Minibinder design against a Hyphomicrobiales gamma-glutamylcyclotransferase

Target sequence: MNYFAYANLMDIDLIHGVAPSAKALSIACLRDYELSFGTTTDGAYNGARLAPVKGAETWGVHYELSESDMAAMDRSAGTDKGHWAHKSIVLHTAAGEVVASTTYDMPNPSAPAGAPAHYVEPLLKGARANKLPPAYIAKLETLLKGA

Starting binder: MVENRFAVVAKDEKGEEVLFYGNAGEDDISEEEVKEKAKKFAKLIAKYYGLKDEEFRIIYEENEEKLEEAIKNIKEVKLGQ

Computed backbone of the complex, before any changes:
């Protein structure tokens, strides 16, 4: 199965703890969305989400992983409780390919949020290790400054 | 056997909560290897959450059903992607 990580799961060490089959295929861009943070519908958690913003870009890592590992990841994402949900997306790879894929997004966030502190290191580590565009990494550094 | 086998649990004055689940993978590995993967994962999560050794623990079980039973009374706080 295909999965696009744009936050903490860009860290290969982190994703392998929950999805050991995960293999990075490429870096890719999700157009017209901006990485943001919000509060889940039930108010229980703050976490990463995709804000629709025309002309914005969200860069991340496009993974391949097993169906069983995807089901395991769903548990940490709280999909059965509506914390994060699967989202069908279209990615533009660095090589210029257009591919259909899946990610997590927070459905119906109850409030905006700042970046939780526990996102900072894995998000930057993942972005740097996967060599996301330098201008995008600089944006992430600014976004995460107040965490 | 590919199942969630670990839970990383944070502890504070308010109680305990599950931060993340982990799994041993599809390959057969020894129970000692599973424990080592669980410890490594818990340390990584604790590092990212800024938790000291006394502020977290790991629960690992032989299968997902036993893991569910072990955590059923722990408040869940899930921070997936």
């Amino acid at each position: 199965m295909n999965y696009f990580a744009y936050a903490n799961l860009m860290d290969i060490d982190l994703i392998h703890g929950v999805a050991p089959s995960a293999k990075a295929l490429s870096i890719a861009c999700l157009r017209d969305y901006e990485l943001s943070f919000g509060t889940t519908t039930d108010g229980a958690y703050n976490g990463a989400r995709l804000a629709p913003v025309k002309g914005a870009e969200t860069w991340g890592v496009h993974y391949e992983l097993s169906e069983s590992d995807m089901a395991a990841m769903d548990r940490s994402a709280g999909t059965d409780k509506g914390h994060w949900a699967h989202k069908s997306i279209v990615l533009h790879t660095a090589a210029g390919e257009v591919v259909a894929s899946t990610t997590y997004d927070m459905p119906n966030p109850s409030a905006p949020a700042g970046a939780p502190a526990h996102y900072v290191e894995p998000l930057l580590k993942g972005a740097r290790a996967n060599k996301l565009p330098p201008a995008y990494i600089a944006k992430l550094e600014t976004l995460l400054k107040g965490a | 056997m590919v199942e969630n086998r670990f839970a990383v649990v944070a502890k504070d004055e308010k109680g305990e909560e599950v931060l993340f689940y982990g799994n041993a993978g599809e390959d057969d590995i020894s129970e000692e290897e599973v424990k080592e993967k669980a410890k490594k994962f818990a340390k990584l999560i604790a590092k990212y959450y800024g938790l000291k050794d006394e502020e977290f623990r790991i629960i690992y079980e032989e299968n997902e059903e036993k893991l569910e039973e072990a955590i059923k009374n722990i408040k869940e706080v899930k921070l997936g992607q």

All structures and binding outcomes here were computed, and none was measured by experiment.

Step 1. Where Y21N+Q81N was made, the binder's predicted affinity slipped. Binder Y21, on strand 2, had hydrogen-bonded to and rested against target R75 and S76, whereas the smaller asparagine held no steady contact. At the binder's C-terminus, N81 kept target Y104 and reached W84 and Y119, but lost the hydrogen bond to Y3. Either mutation could have been responsible, and the starting design remained the incumbent.

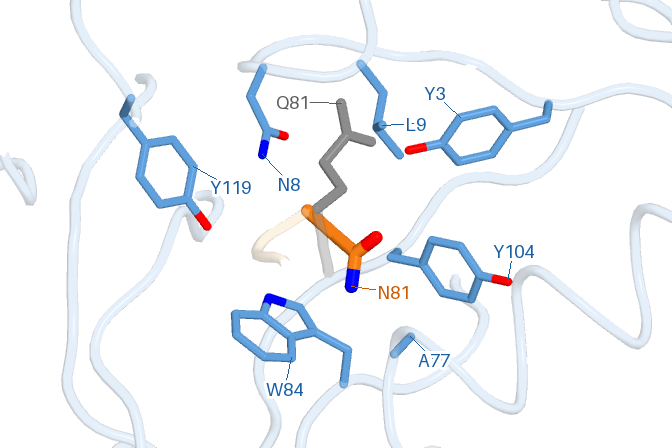
Q81N near target Y3, W84 and Y104, with the old side chain gray, the new one orange and target residues blue. These views use one predicted model apiece and draw its polar contacts as dashes; the description keeps to bonds found in a majority of the models.

Step 2. Binding to the target under Y48R was predicted to be severely impaired. Binder Y48, in helix 1, had hydrogen-bonded to target D11 and K125 while lying against L14, E121 and P122. The variant could not be placed reliably. Arginine probably suited neither the site that held a flat ring nor the positive charge of target K125.

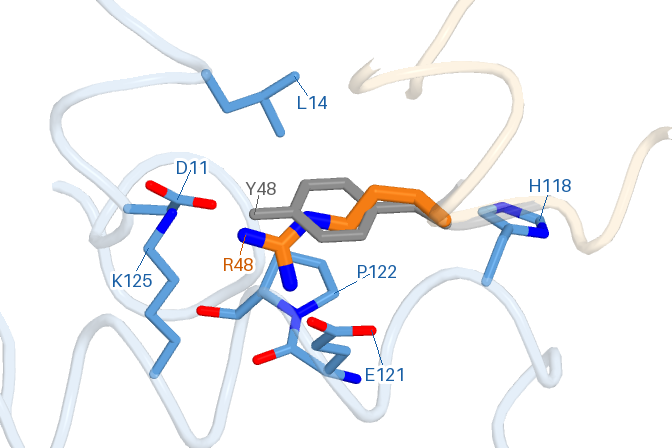
Y48R overlaid on the earlier pose, with target D11, L14, P122 and K125.

Step 3. Applied to the incumbent, Q81Y favored predicted binding and was carried forward. The glutamine had hydrogen-bonded to target Y3 and touched A5, Y6, A7 and Y104. Tyrosine kept target Y104, met L9, M73, S76 and A77, and hydrogen-bonded to the M73 backbone. Its ring may have filled this partly nonpolar site better in this background.

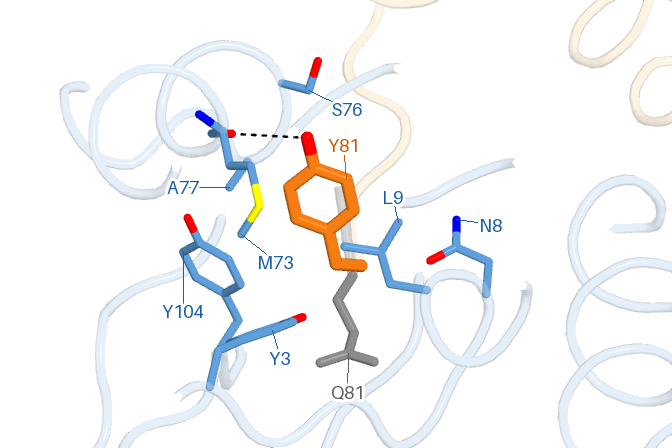
Q81Y among target Y3, L9, M73 and Y104.

Step 4. For V2T+F41Q+L44N, the computed binding verdict was strongly unfavorable. Binder V2, in a loop, had touched target S68. In helix 1, binder F41 had covered target G17 and V18, and binder L44 had covered target D13 and L14. No dependable complex emerged, plausibly because polar amides replaced the helix's hydrophobic contacts, though no mutation was isolated.

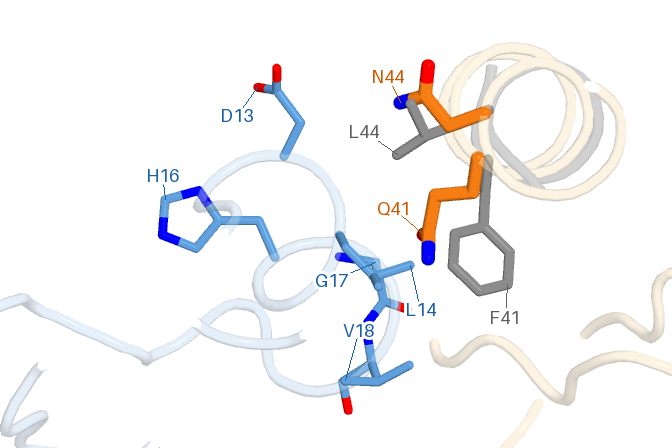
F41Q+L44N overlaid on the earlier pose, with target D13, L14, G17 and V18.

Step 5. For the K47Y+E54Y+L79R variant, predicted affinity improved, making it the incumbent. In helix 1, binder Y47 replaced a salt bridge to target E121 with a hydrogen bond and packing. In the binder's tail, L79 had only grazed the target, while R79 lay against target Y45, G78, H83 and W84 and hydrogen-bonded to the R75 backbone. Binder loop position 54 made no steady contact before or after. The credit could not be divided.

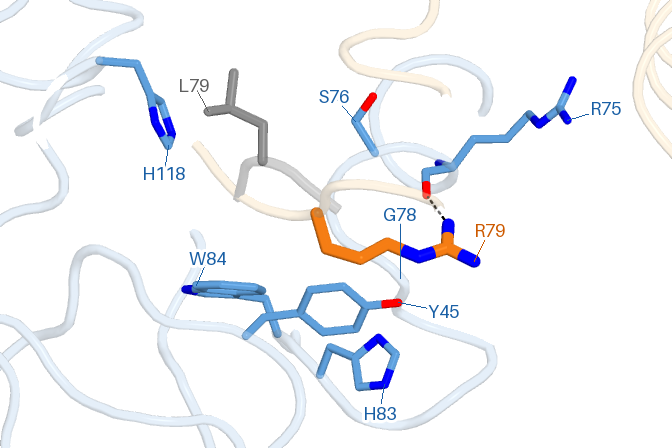
L79R with target Y45, R75, H83 and W84.

Step 6. Where R79L+Y81Q was made, predicted affinity climbed, and the new incumbent thus regained its original tail. Binder L79 traded the arginine's contacts for packing against target L14 and a backbone hydrogen bond to N8. Binder Q81 left target L9 and M73 and sat against A77, W84 and Y104. Since tyrosine had helped in step 3, either its value depended on context or the change at binder position 79 outweighed its loss.

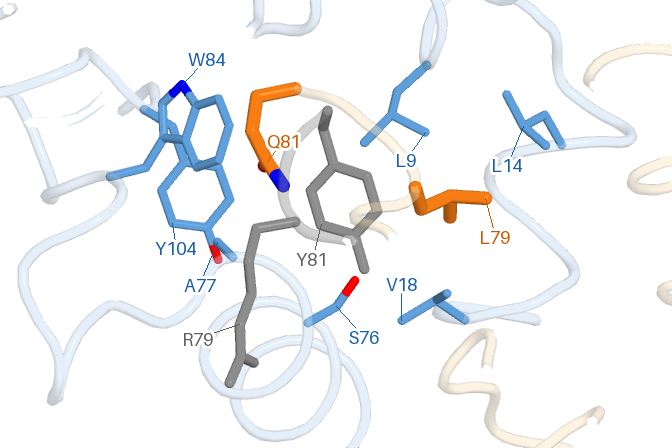
R79L+Y81Q with target L9, L14, A77, W84 and Y104.

Step 7. Modelled binding under G80S was greatly impaired. The tail glycine had made little contact, and serine added packing against target A77 and W84 and a backbone hydrogen bond to Y119. However, binder N23 lost its hydrogen bonds to the backbone of target G17 and V18, suggesting that accommodating the side chain shifted the binder.

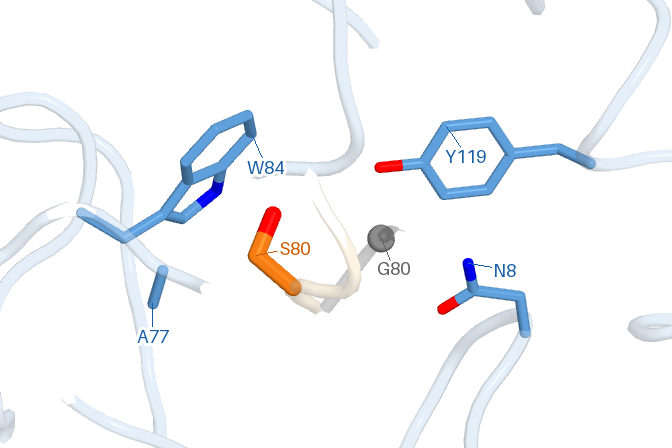
G80S beside target N8, A77, W84 and Y119.

Step 8. Applied to the incumbent, G25I+E26D+E68D strongly disfavored predicted binding. In a binder loop, I25 settled against target P20, and binder D26 lost glancing contacts with target S66 and S68. Binder D68, in helix 2, kept the salt bridge to target R75. These modest changes did not explain the drop, although replacing a flexible glycine might have strained the loop.

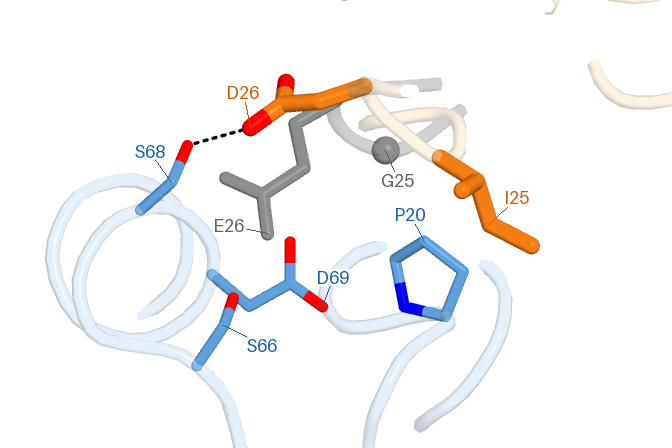
G25I+E26D near target P20, S66, S68 and D69.

Step 9. For Y48V+E68W+L79M, the predicted verdict was strongly unfavorable, and the complex could not be modelled with confidence. Valine lacked the hydroxyl of binder Y48, which had bonded to target D11 and K125, and tryptophan could not keep the salt bridge to target R75. Binder L79 had touched target L14. Step 2 made the lost tyrosine a likely cause without clearing the other mutations.

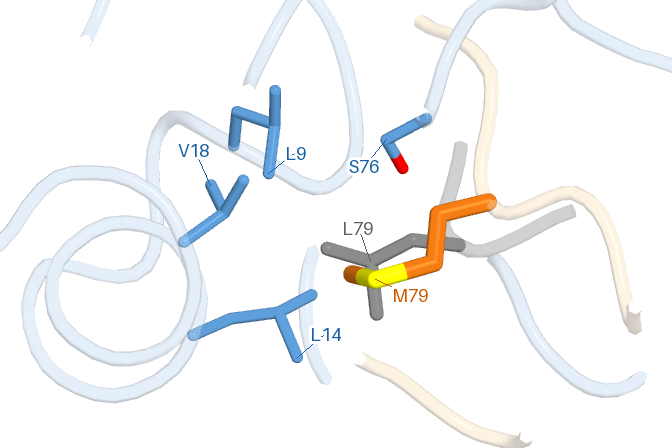
L79M with target L9, L14, V18 and S76.

Step 10. For the R5M variant, computed affinity declined sharply. Binder R5, on strand 1, had hydrogen-bonded to the target S68 backbone and leaned on A72. Methionine, whose side chain cannot donate that bond, found no lasting contact. Binder N23 also let go of target G17 and V18, so the arginine may have helped position the sheet.

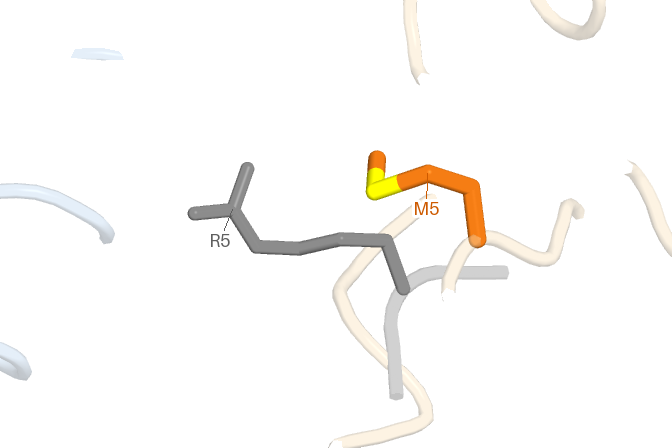
R5M, with the old binder overlaid on the new pose.

Step 11. Where L44K+K78V was made, expected affinity fell steeply. Binder K44 kept target D13 but lost L14 and brought a positive charge near target K125. Binder V78 gained packing against target A77, H83 and W84 and removed a charge near R75, but lost a hydrogen bond to the S76 backbone. Repulsion and lost hydrophobic contact at binder position 44 offered one plausible reason.

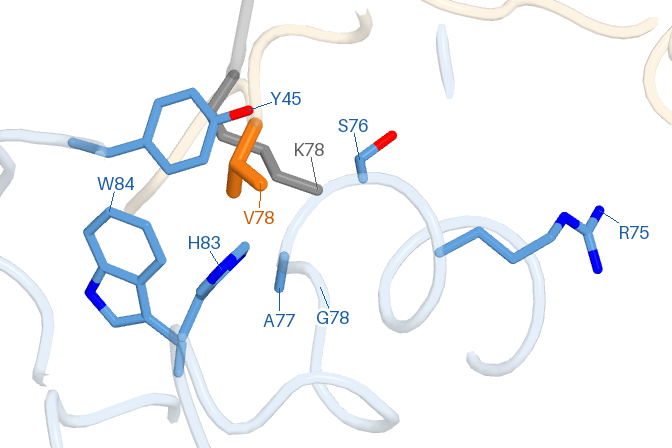
K78V with target Y45, R75, S76, H83 and W84.

Step 12. Predicted binding under N23Y+F41Y+G80A was heavily impaired. On strand 2, binder Y23 kept the backbone bond to target G17 but exchanged hydrogen bonds with V18 and D69 for bonding to S68. Binder Y41 still covered target G17. Binder A80 touched target W84 and took over the backbone bond to target N8 from binder L79. The added bulk apparently did not compensate for the disturbed hydrogen bonds.

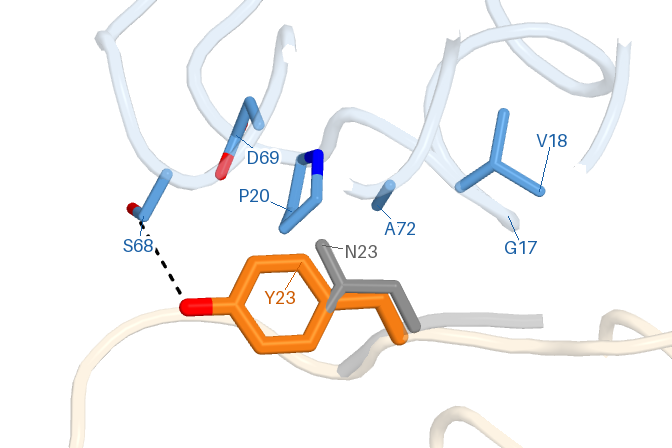
N23Y among target G17, V18, S68 and D69.

Step 13. Applied to the incumbent, Y21N+N23F+L79V disfavored modelled binding. Binder N21 gave up the tyrosine's packing against target A72, R75 and S76, echoing step 1. Binder F23 stayed against target V18 and D69 but could not hydrogen-bond to them. Binder V79 retained the leucine's contacts, which made the strand 2 mutations the likelier cause.

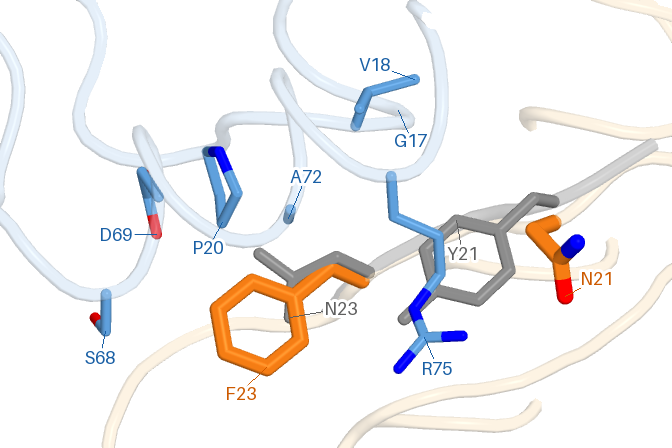
Y21N+N23F with target V18, D69, A72 and R75.

Step 14. For L44N+Y47R+E68W, the computed verdict was strongly unfavorable. Binder N44 lost target L14 and only brushed D13. Binder R47 formed a salt bridge with target E121 but sat near the like-charged K125, and binder W68 replaced its salt bridge to target R75 with packing. Any of these changes could have contributed.

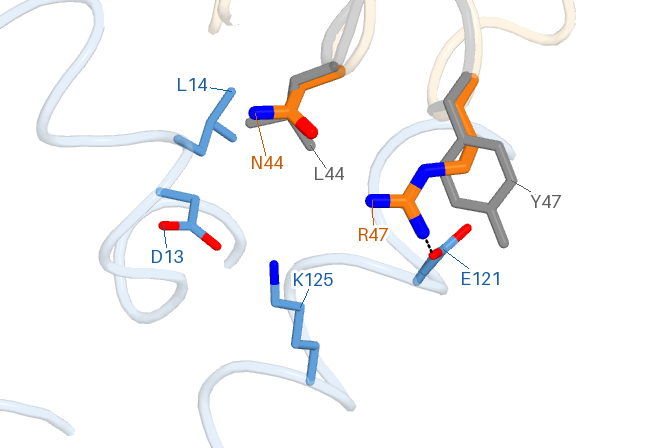
L44N+Y47R with target D13, L14, E121 and K125.

Step 15. For the A24K variant, predicted affinity declined steeply. At this binder loop position, alanine and lysine both merely skimmed target P20. Elsewhere, binder L79 lost target L14 and binder N23 gained target P20, but the contacts gave no clear reason for so large a loss.

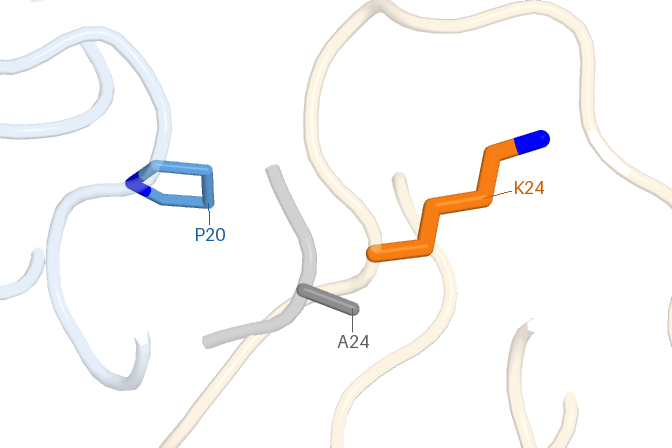
A24K beside target P20.

Step 16. Where A24V was made, modelled affinity dropped sharply. Valine grazed target P20 as alanine had, and no other contact changed, leaving the result unexplained. A branched side chain may have suited the binder loop's conformation poorly.

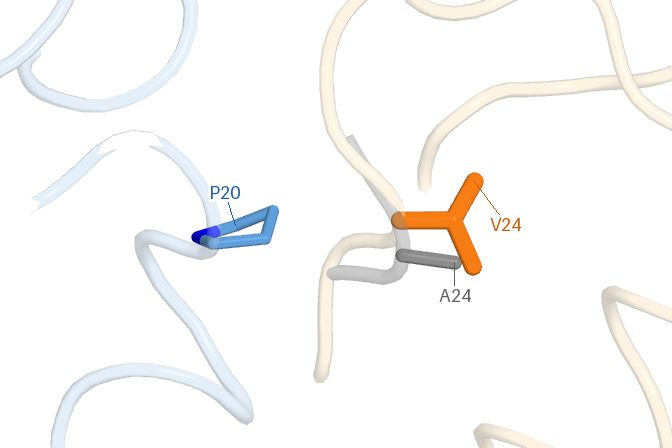
A24V beside target P20.

Step 17. Binding under A24T was predicted to be greatly impaired. Threonine lost the faint contact with target P20, and neighboring binder N23 lost its hold on target G17 and V18. Charged, nonpolar and polar replacements had all fared badly, suggesting that small size mattered at binder position 24.

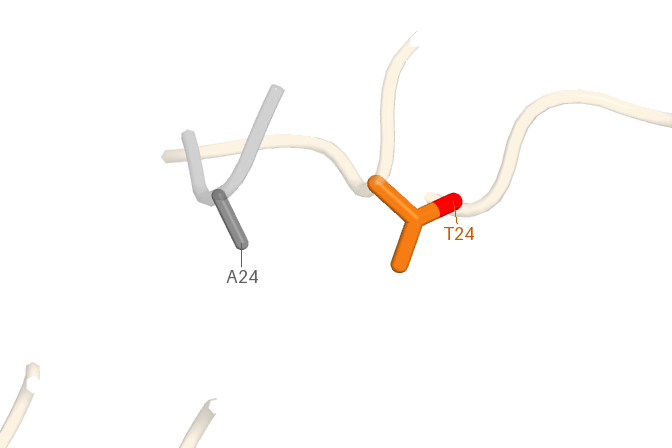
A24T, with the old binder overlaid on the new pose.

Step 18. Applied to the incumbent, N23W+E26T+Y47N strongly disfavored predicted binding. Binder W23 still hydrogen-bonded to target G17 and D69, but not to the V18 backbone. Binder T26 lost light contacts with target S66 and S68, and binder N47 kept the hydrogen bond to target E121 without the ring's packing. The effects could not be separated.

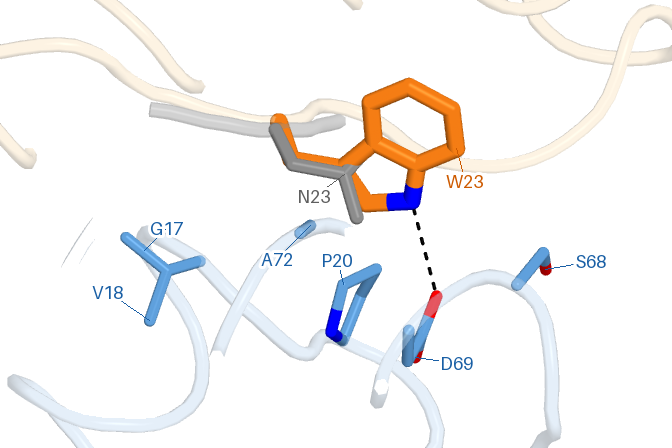
N23W among target G17, V18, P20 and D69.

The best design was the incumbent from step 6: MVENRFAVVAKDEKGEEVLFYGNAGEDDISEEEVKEKAKKFAKLIAYYYGLKDYEFRIIYEENEEKLEEAIKNIKEVKLGQ

Its interface was confidently modelled, and its predicted binding was far better than that of the starting design, from which it differed only by K47Y+E54Y. Of these binder residues, only Y47 steadily touched the target, but neither mutation was tested alone.

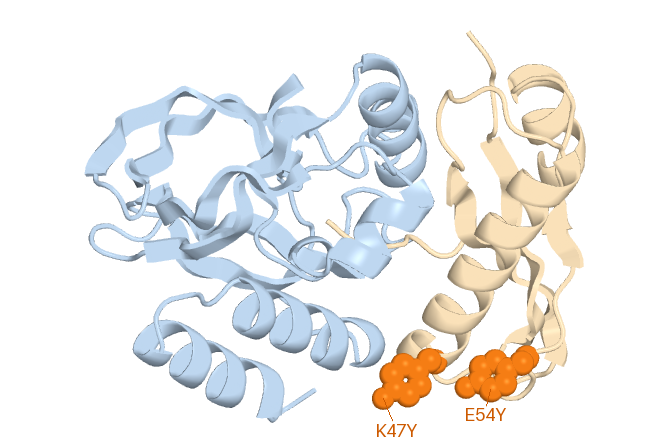
The final complex, with the target pale blue, the binder pale orange and the side chains changed by K47Y+E54Y as orange spheres.

On binder helix 1, the predictions favored tyrosines that both packed and hydrogen-bonded: Y48 between target D11 and K125 and, less certainly, binder Y47 against target E121. Binder Y49 met target H118 similarly but was never varied. Hydrophobic binder F41 and L44 appeared to suit the target surface around L14 and G17, though that evidence came from combined mutations.

On the binder's sheet, the predictions favored R5, an aromatic ring at position 21 and a compact amide at 23, followed by a small alanine at 24. Acidic binder E68 and E76 complemented target R75. The preferred binder tail kept G80 between L79 and Q81, although tyrosine at 81 helped in one background.

The predictions argued against replacing binder Y48 or R5 and against enlarging binder A24 or G80. Variants with new positive charge near target K125, polar residues at binder position 44 or aromatics at binder position 23 also fared worse. Extra contacts elsewhere never rescued a variant that lost the hydrogen bond between binder position 23 and the target V18 backbone.